Client: My target is the daunorubicin resistance ATP-binding protein DrrA1-3-like C-terminal domain-containing protein, from Bacteria. How does this 72-residue starting minibinder sit on it?
Target sequence: MIATLIHEPELVILDEPFSGLDPVNAELLKKGIMELKEKGSCVIFSSHNMDNVEKICDQLIMLSNGAAVLNGEVQEIRESFGRTTVFLESSLTKEELEEITGVKNVAKKDQGYLEIQLDDPEVGETIFSKATANGYIPMFSQQPPTLEEIFKMKAGGGYE
Starting binder: SVRRRARALLRTLREAGFREPPAYLEELEEGLVRLIRRHGDAFAEDMAEMAERNRGKPRNPIIAVVPDPSSQ

Consultant: Its one strand, residues 61 to 66, slots between two target strands, sharing backbone hydrogen bonds with V43, F45 and S47 on one side and D58, Q59, I61 and L63 on the other. Binder helix 2 lays L28, L32 and L35 against target L11 and I13, while R38 forms a salt bridge with target D15. Binder helix 3 sets M47 and M50 over target I44 and the Q59–I61 stretch. The structures and the outcomes are all computed, not measured: each binding effect is judged from a predicted complex and its interface score. I call the best design so far the parent sequence, and each mutant is compared with it.

Client: Take the change L to E at position 35, in helix 2. What happens?

Consultant: L35 rests on target I13 and D15. The mutant ranks lower, so the parent sequence stays. E35 still touches I13 but brings a negative charge close to D15, also negative. That repulsion is a likely reason.

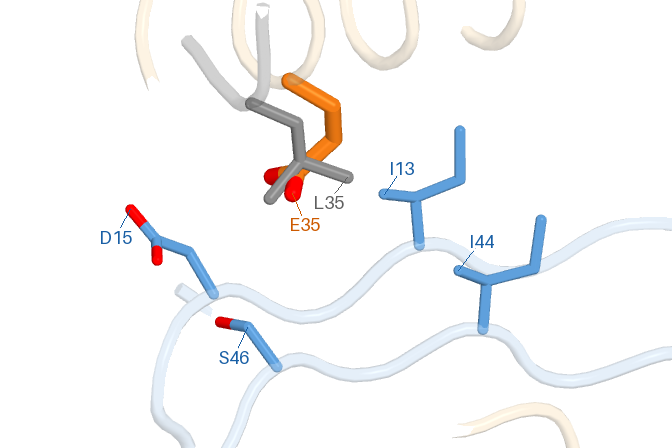
L to E at position 35, with target I13, D15, I44 and S46; old side chain gray, new one orange, target residues blue. The close-ups each come from a single predicted structure, whose polar contacts are dashed; the discussion ignores those that don't recur across predictions.

Client: And I to L at position 62, in the strand?

Consultant: I62 reaches into a greasy pocket of the target, touching I33, K37, F45, I56 and C57. By the score the mutant is inferior, and I62 is kept. L62 holds I33 and K37 and gains V43, but loses F45, I56 and C57. The backbone pairing survives, so side-chain shape is the likelier problem.

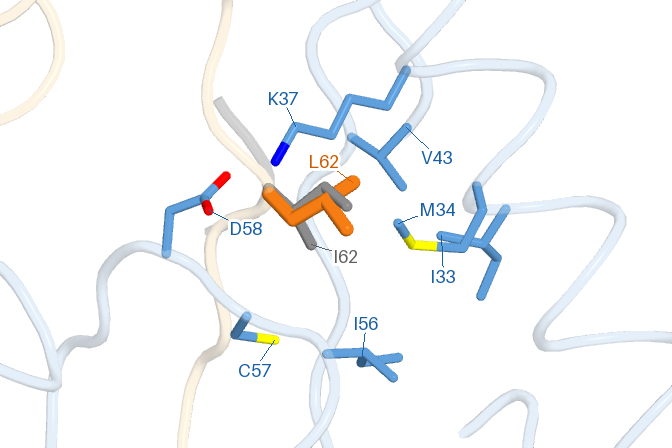
I to L at position 62, with target I33, M34, K37, V43, I56, C57 and D58.

Client: What about M to T at position 50, in helix 3?

Consultant: M50 covers target Q59, L60 and I61. The mutant ranks level with the parent sequence, which is left unchanged. T50 gives up those contacts and hydrogen-bonds to target N71 instead; perhaps the polar contact offsets the lost greasy surface.

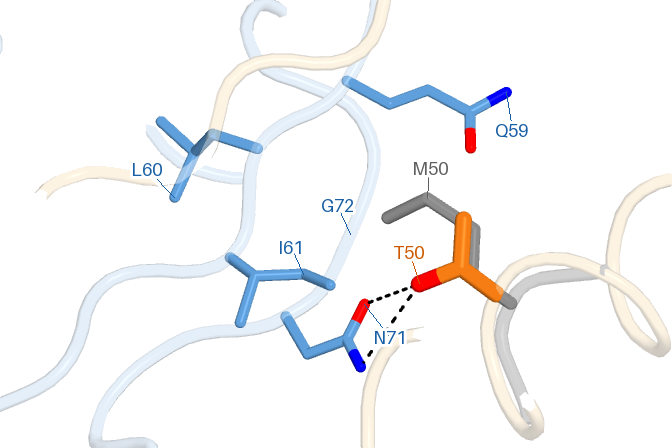
M to T at position 50, with target Q59, L60, I61, N71 and G72.

Client: Next, D to G at position 68, in the loop after the strand.

Consultant: D68 sits on target L63 and S64, and its side chain hydrogen-bonds to the backbone of N65 and G66. Without it, the mutant ranks lower and is not adopted. G68 keeps only a backbone hydrogen bond to L63. Lost side-chain contacts may contribute, though binder L35 and R38 also lose their packing on D15.

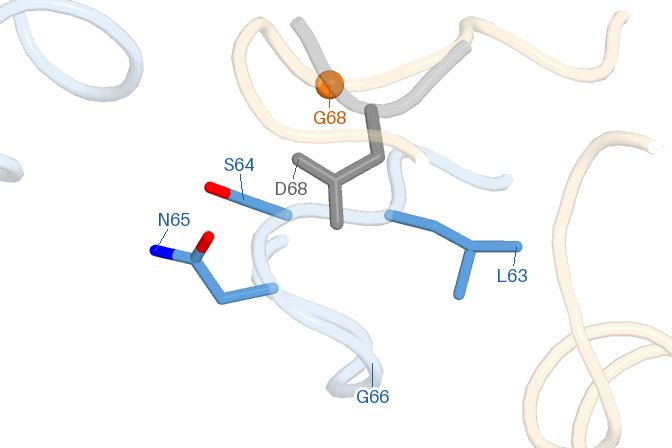
D to G at position 68, with target L63, S64, N65 and G66.

Client: Position 10, in helix 1: L to E?

Consultant: L10 only grazes target L11, yet this mutant is far inferior by the score. The parent sequence keeps L10. The model offers no trustworthy pose, so new contacts can't be read. Perhaps L10 matters more to the binder's own packing, where a charge would be unwelcome.

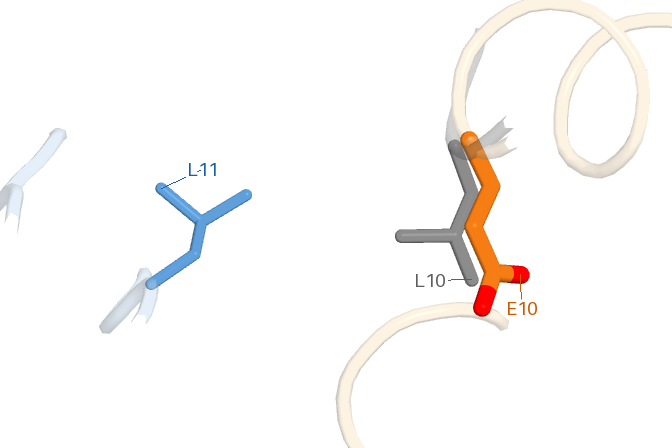
L to E at position 10, with target L11.

Client: How does A to S at position 42, in helix 3, fare?

Consultant: A42 packs against target A67. The swap makes no real difference to the ranking, and A42 stays. S42 merely brushes G66. Elsewhere, binder R34 gains a salt bridge with D15 while D46 loses its side-chain hydrogen bond to N71. A small residue replacing another small one probably disturbs little.

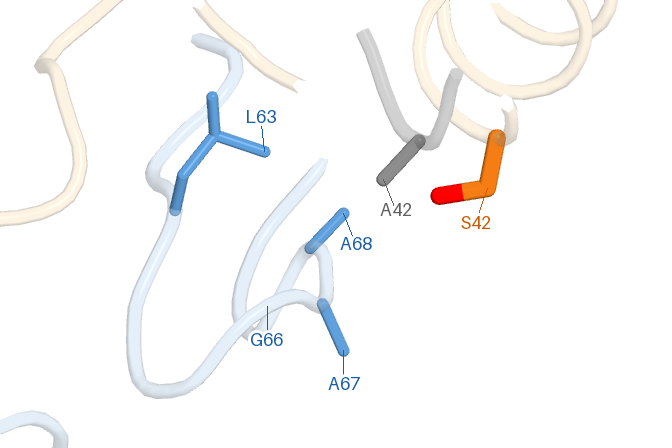
A to S at position 42, with target L63, G66, A67 and A68.

Client: Next door, F to Y at position 43?

Consultant: F43 has only a glancing contact with target L63. The mutant ranks lower, so F43 remains. The pose of Y43 is too uncertain to interpret. The change adds just a hydroxyl, so a polar group in greasy surroundings is one possible cause, but the contacts can't confirm it.

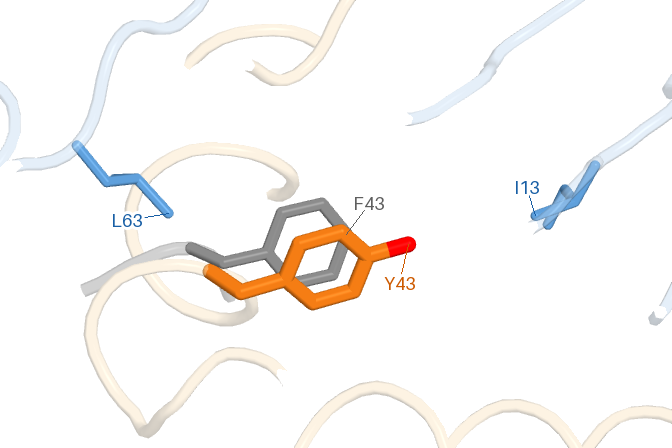
F to Y at position 43, with target I13 and L63.

Client: Back to position 10, this time L to P.

Consultant: The old residue is the same L10, just grazing target L11. Here too the mutant is inferior by the score, and the parent sequence holds. Again there is no reliable pose. Proline tends to disrupt helices, which may be the trouble in helix 1.

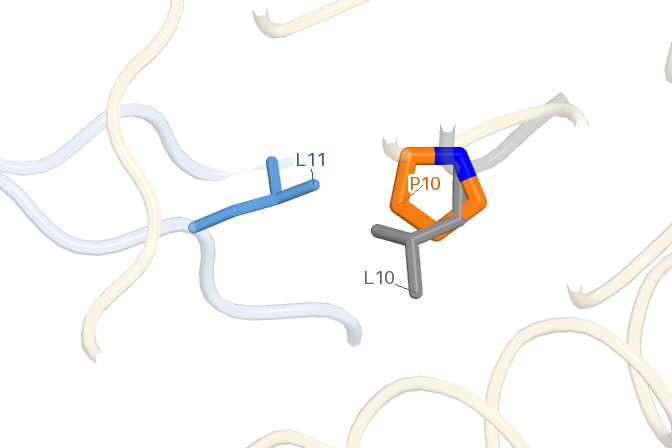
L to P at position 10, with target L11.

Client: In the loop after helix 1, R to N at position 19?

Consultant: R19 skims target P9, E10 and L11. The mutant scores about the same and is not carried forward. N19 skims E10 and L11 in much the same way, so little seems to depend on this arginine.

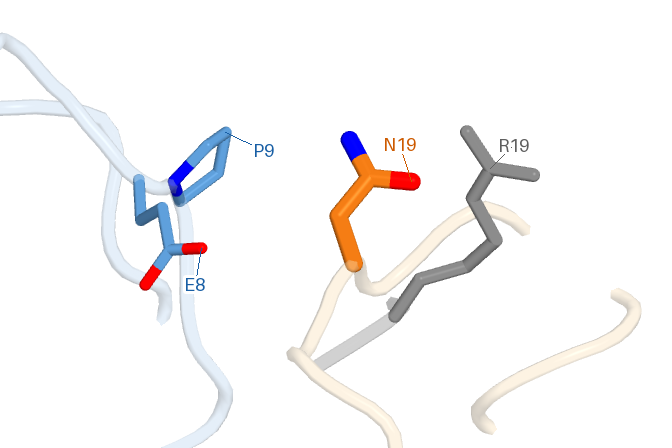
R to N at position 19, with target E8 and P9.

Client: Position 68 again, now D to E?

Consultant: D68 touches target L63 and S64 and hydrogen-bonds to the backbone of N65 and G66. The longer acid ranks lower, leaving D68 in place. E68 keeps all of those contacts and adds N65, so they don't explain the result. As with G68, binder L35 and R38 lose their packing on D15. The extra length may fit poorly.

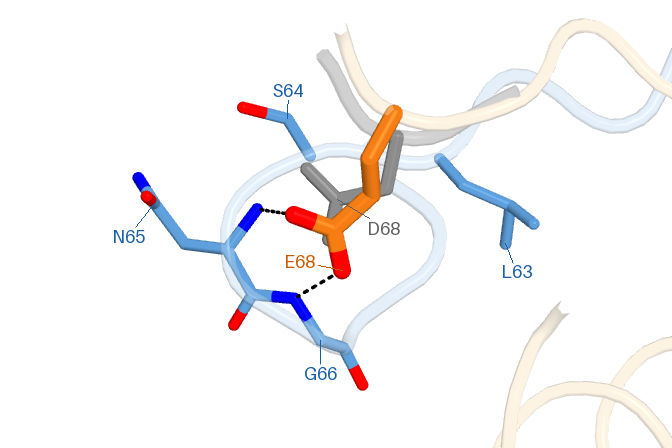
D to E at position 68, with target L63, S64, N65 and G66.

Client: And M to R at position 50?

Consultant: M50 covers target Q59, L60 and I61. The mutant is on a par with the parent sequence, which keeps its methionine. R50 hydrogen-bonds to Q59 and to the backbone of L60. As with threonine, polar contacts may make up for lost greasy ones.

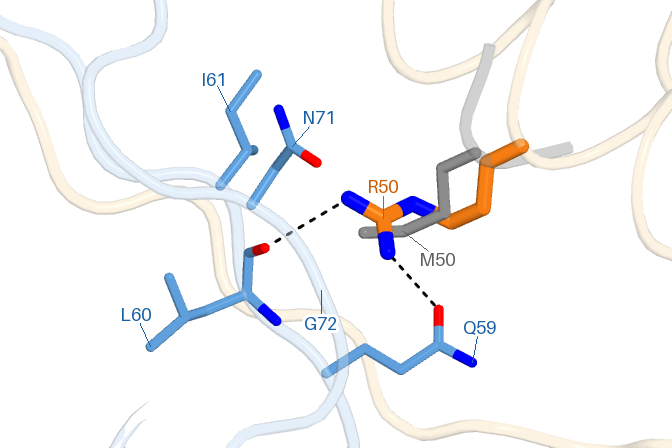
M to R at position 50, with target Q59, L60, I61, N71 and G72.

Client: What does I to V do at position 62?

Consultant: I62 fills the pocket of I33, K37, F45, I56 and C57. Ranking is essentially unchanged, and I62 stays. V62 misses I56 but keeps F45 and C57, two contacts that L62 lost. Valine branches close to the backbone as isoleucine does, which probably helps it fit.

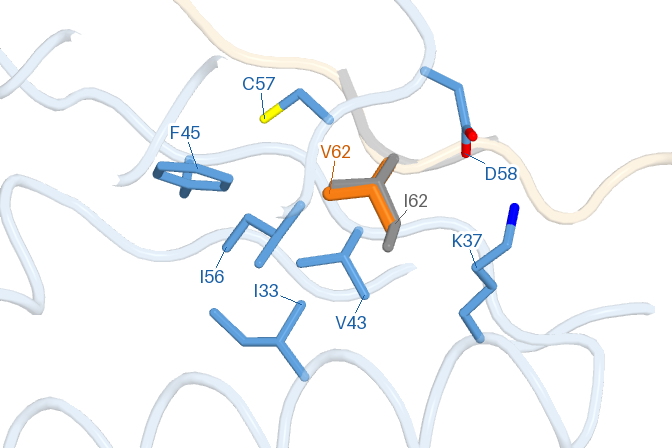
I to V at position 62, with target I33, K37, V43, F45, I56, C57 and D58.

Client: Consider D to G at position 46, in helix 3.

Consultant: D46 touches target I61 and A68 and hydrogen-bonds to N71 through both side chain and backbone. The mutant ranks higher and becomes the parent sequence. G46 keeps just the backbone hydrogen bond. Nearby, binder E49 gains a hydrogen bond to N71 and R53 one to Q59, but M50 loses its packing. The contacts don't clearly explain the gain.

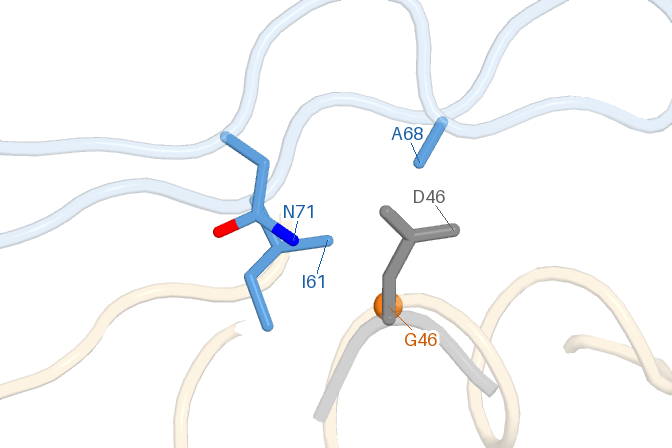
D to G at position 46, with target I61, A68 and N71.

Client: On the current parent, P to R at position 61, where the strand begins?

Consultant: P61 packs on target C42 and Q59, and its backbone pairs with V43. The mutant is superior by the score, so R61 joins G46 in the parent sequence. R61 keeps the V43 pairing and Q59, loses C42, and forms a salt bridge with target E73. That opposite-charge pairing is a plausible reason.

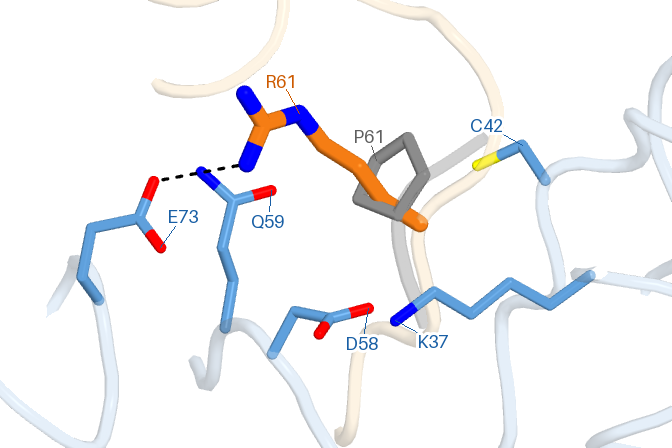
P to R at position 61, with target K37, C42, D58, Q59 and E73.

Client: L to F at position 28, in helix 2?

Consultant: L28 packs on target L11 and I13. The mutant ranks lower and is set aside. F28 holds L11 but loses I13, and binder Y24 lets go of T4 and P9. The larger ring probably fits less well here.

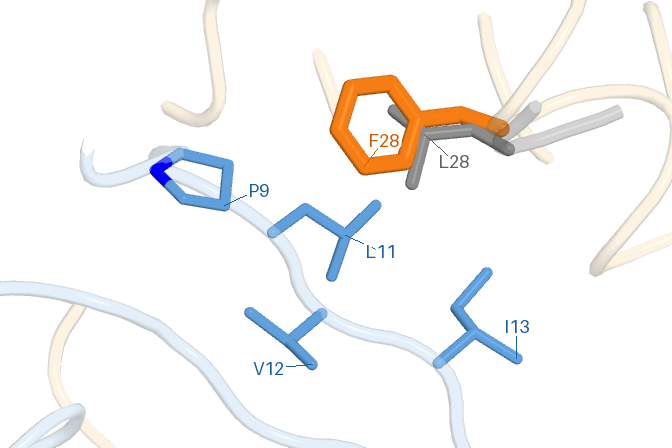
L to F at position 28, with target P9, L11, V12 and I13.

Client: Then P to K at position 67, just past the strand?

Consultant: P67 sits on target S47 and H48. No meaningful shift in rank follows, and P67 is retained. K67 only skims S47, L63 and F151, which suggests that the proline's contacts contribute little to the score.

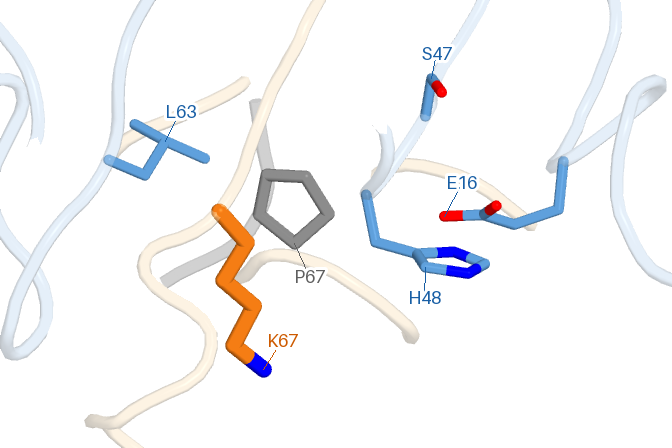
P to K at position 67, with target E16, S47, H48 and L63.

Client: G to T at position 17, in the loop after helix 1?

Consultant: G17 barely meets target E10. By the score the mutant is inferior, and the glycine stays. T17 meets E10 just as lightly, so direct contacts don't account for the drop. Lost glycine flexibility in the loop is one possibility.

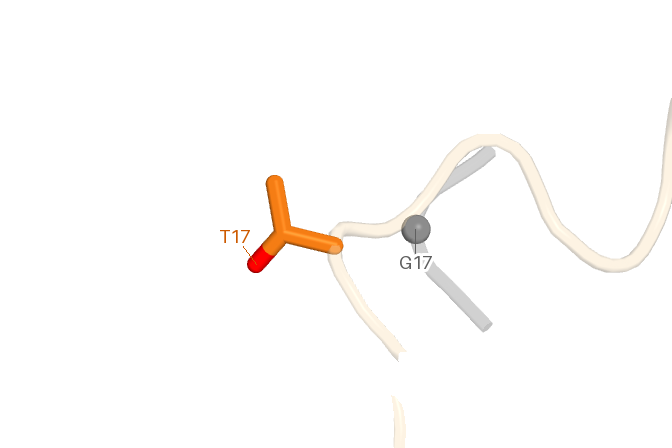
G to T at position 17, the old binder laid onto the new pose, with no target residue close enough to be drawn.

Client: Position 19 once more, R to F on the current parent.

Consultant: R19 now has a backbone hydrogen bond to target E10. The mutant ranks higher, and F19 enters the parent sequence beside G46 and R61. That hydrogen bond goes, but F19 packs on E10 and L11, and binder E20 forms a backbone hydrogen bond to E10. Greasy contact with L11 is a likely benefit.

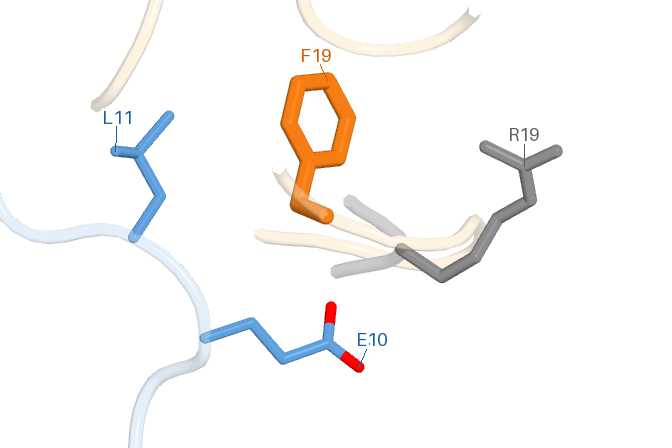
R to F at position 19, with target E10 and L11.

Client: And M to Y at position 50?

Consultant: M50 again covers target Q59, L60 and I61. The mutant ranks lower, so the parent sequence stands. Y50 keeps only Q59, and binder K57 loses a salt bridge with E73. The bulky, rigid ring probably follows this surface less well than methionine.

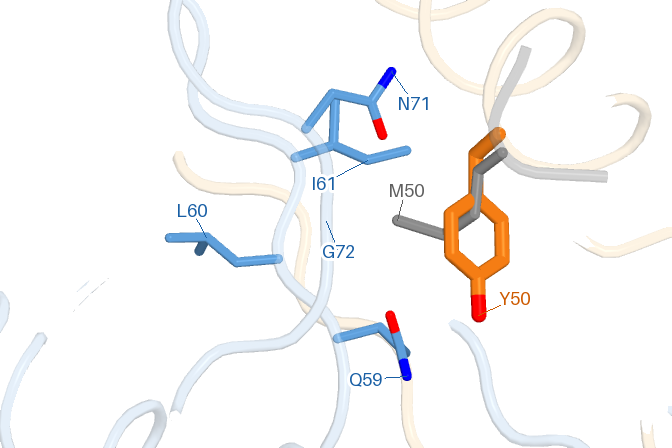
M to Y at position 50, with target Q59, L60, I61, N71 and G72.

Client: Which design comes out best overall?

Consultant: The one carrying D to G at position 46, P to R at 61 and R to F at 19. It ranks far higher than the starting design.
Best design: SVRRRARALLRTLREAGFFEPPAYLEELEEGLVRLIRRHGDAFAEGMAEMAERNRGKPRNRIIAVVPDPSSQ

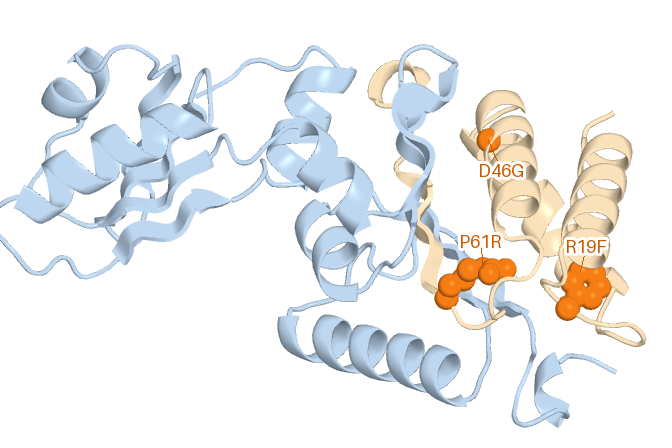
The whole final complex, target pale blue and binder pale orange, with the side chains changed from the start as orange spheres.

Client: So what does this target want from a binder?

Consultant: The predictions favor a strand at 61 to 66 that pairs with both neighboring target strands. At 62, use a side chain branched near the backbone, isoleucine or valine; leucine fits the pocket less well. In helix 2, keep leucine at 28 and 35 against L11 and I13, and avoid a negative charge beside D15. R38 suits D15 by its contacts, though no change tests it.

Near E10 and L11, phenylalanine at 19 is favored over arginine. At 61, arginine is favored over proline, but the reason is less sure: in the final model, K57 rather than R61 holds the salt bridge with E73. Glycine is favored over aspartate at 46, for reasons the contacts leave open.

Keep aspartate at 68, since both glycine and glutamate rank lower. Position 50 accepts methionine, and threonine or arginine in the starting background, but tyrosine ranks lower in the later one. Positions 42 and 67 tolerate the single swaps tried. Finally, don't dismiss residues that hardly touch the target: the changes tried at L10, G17 and F43 all rank lower, perhaps because these residues support the binder's own shape.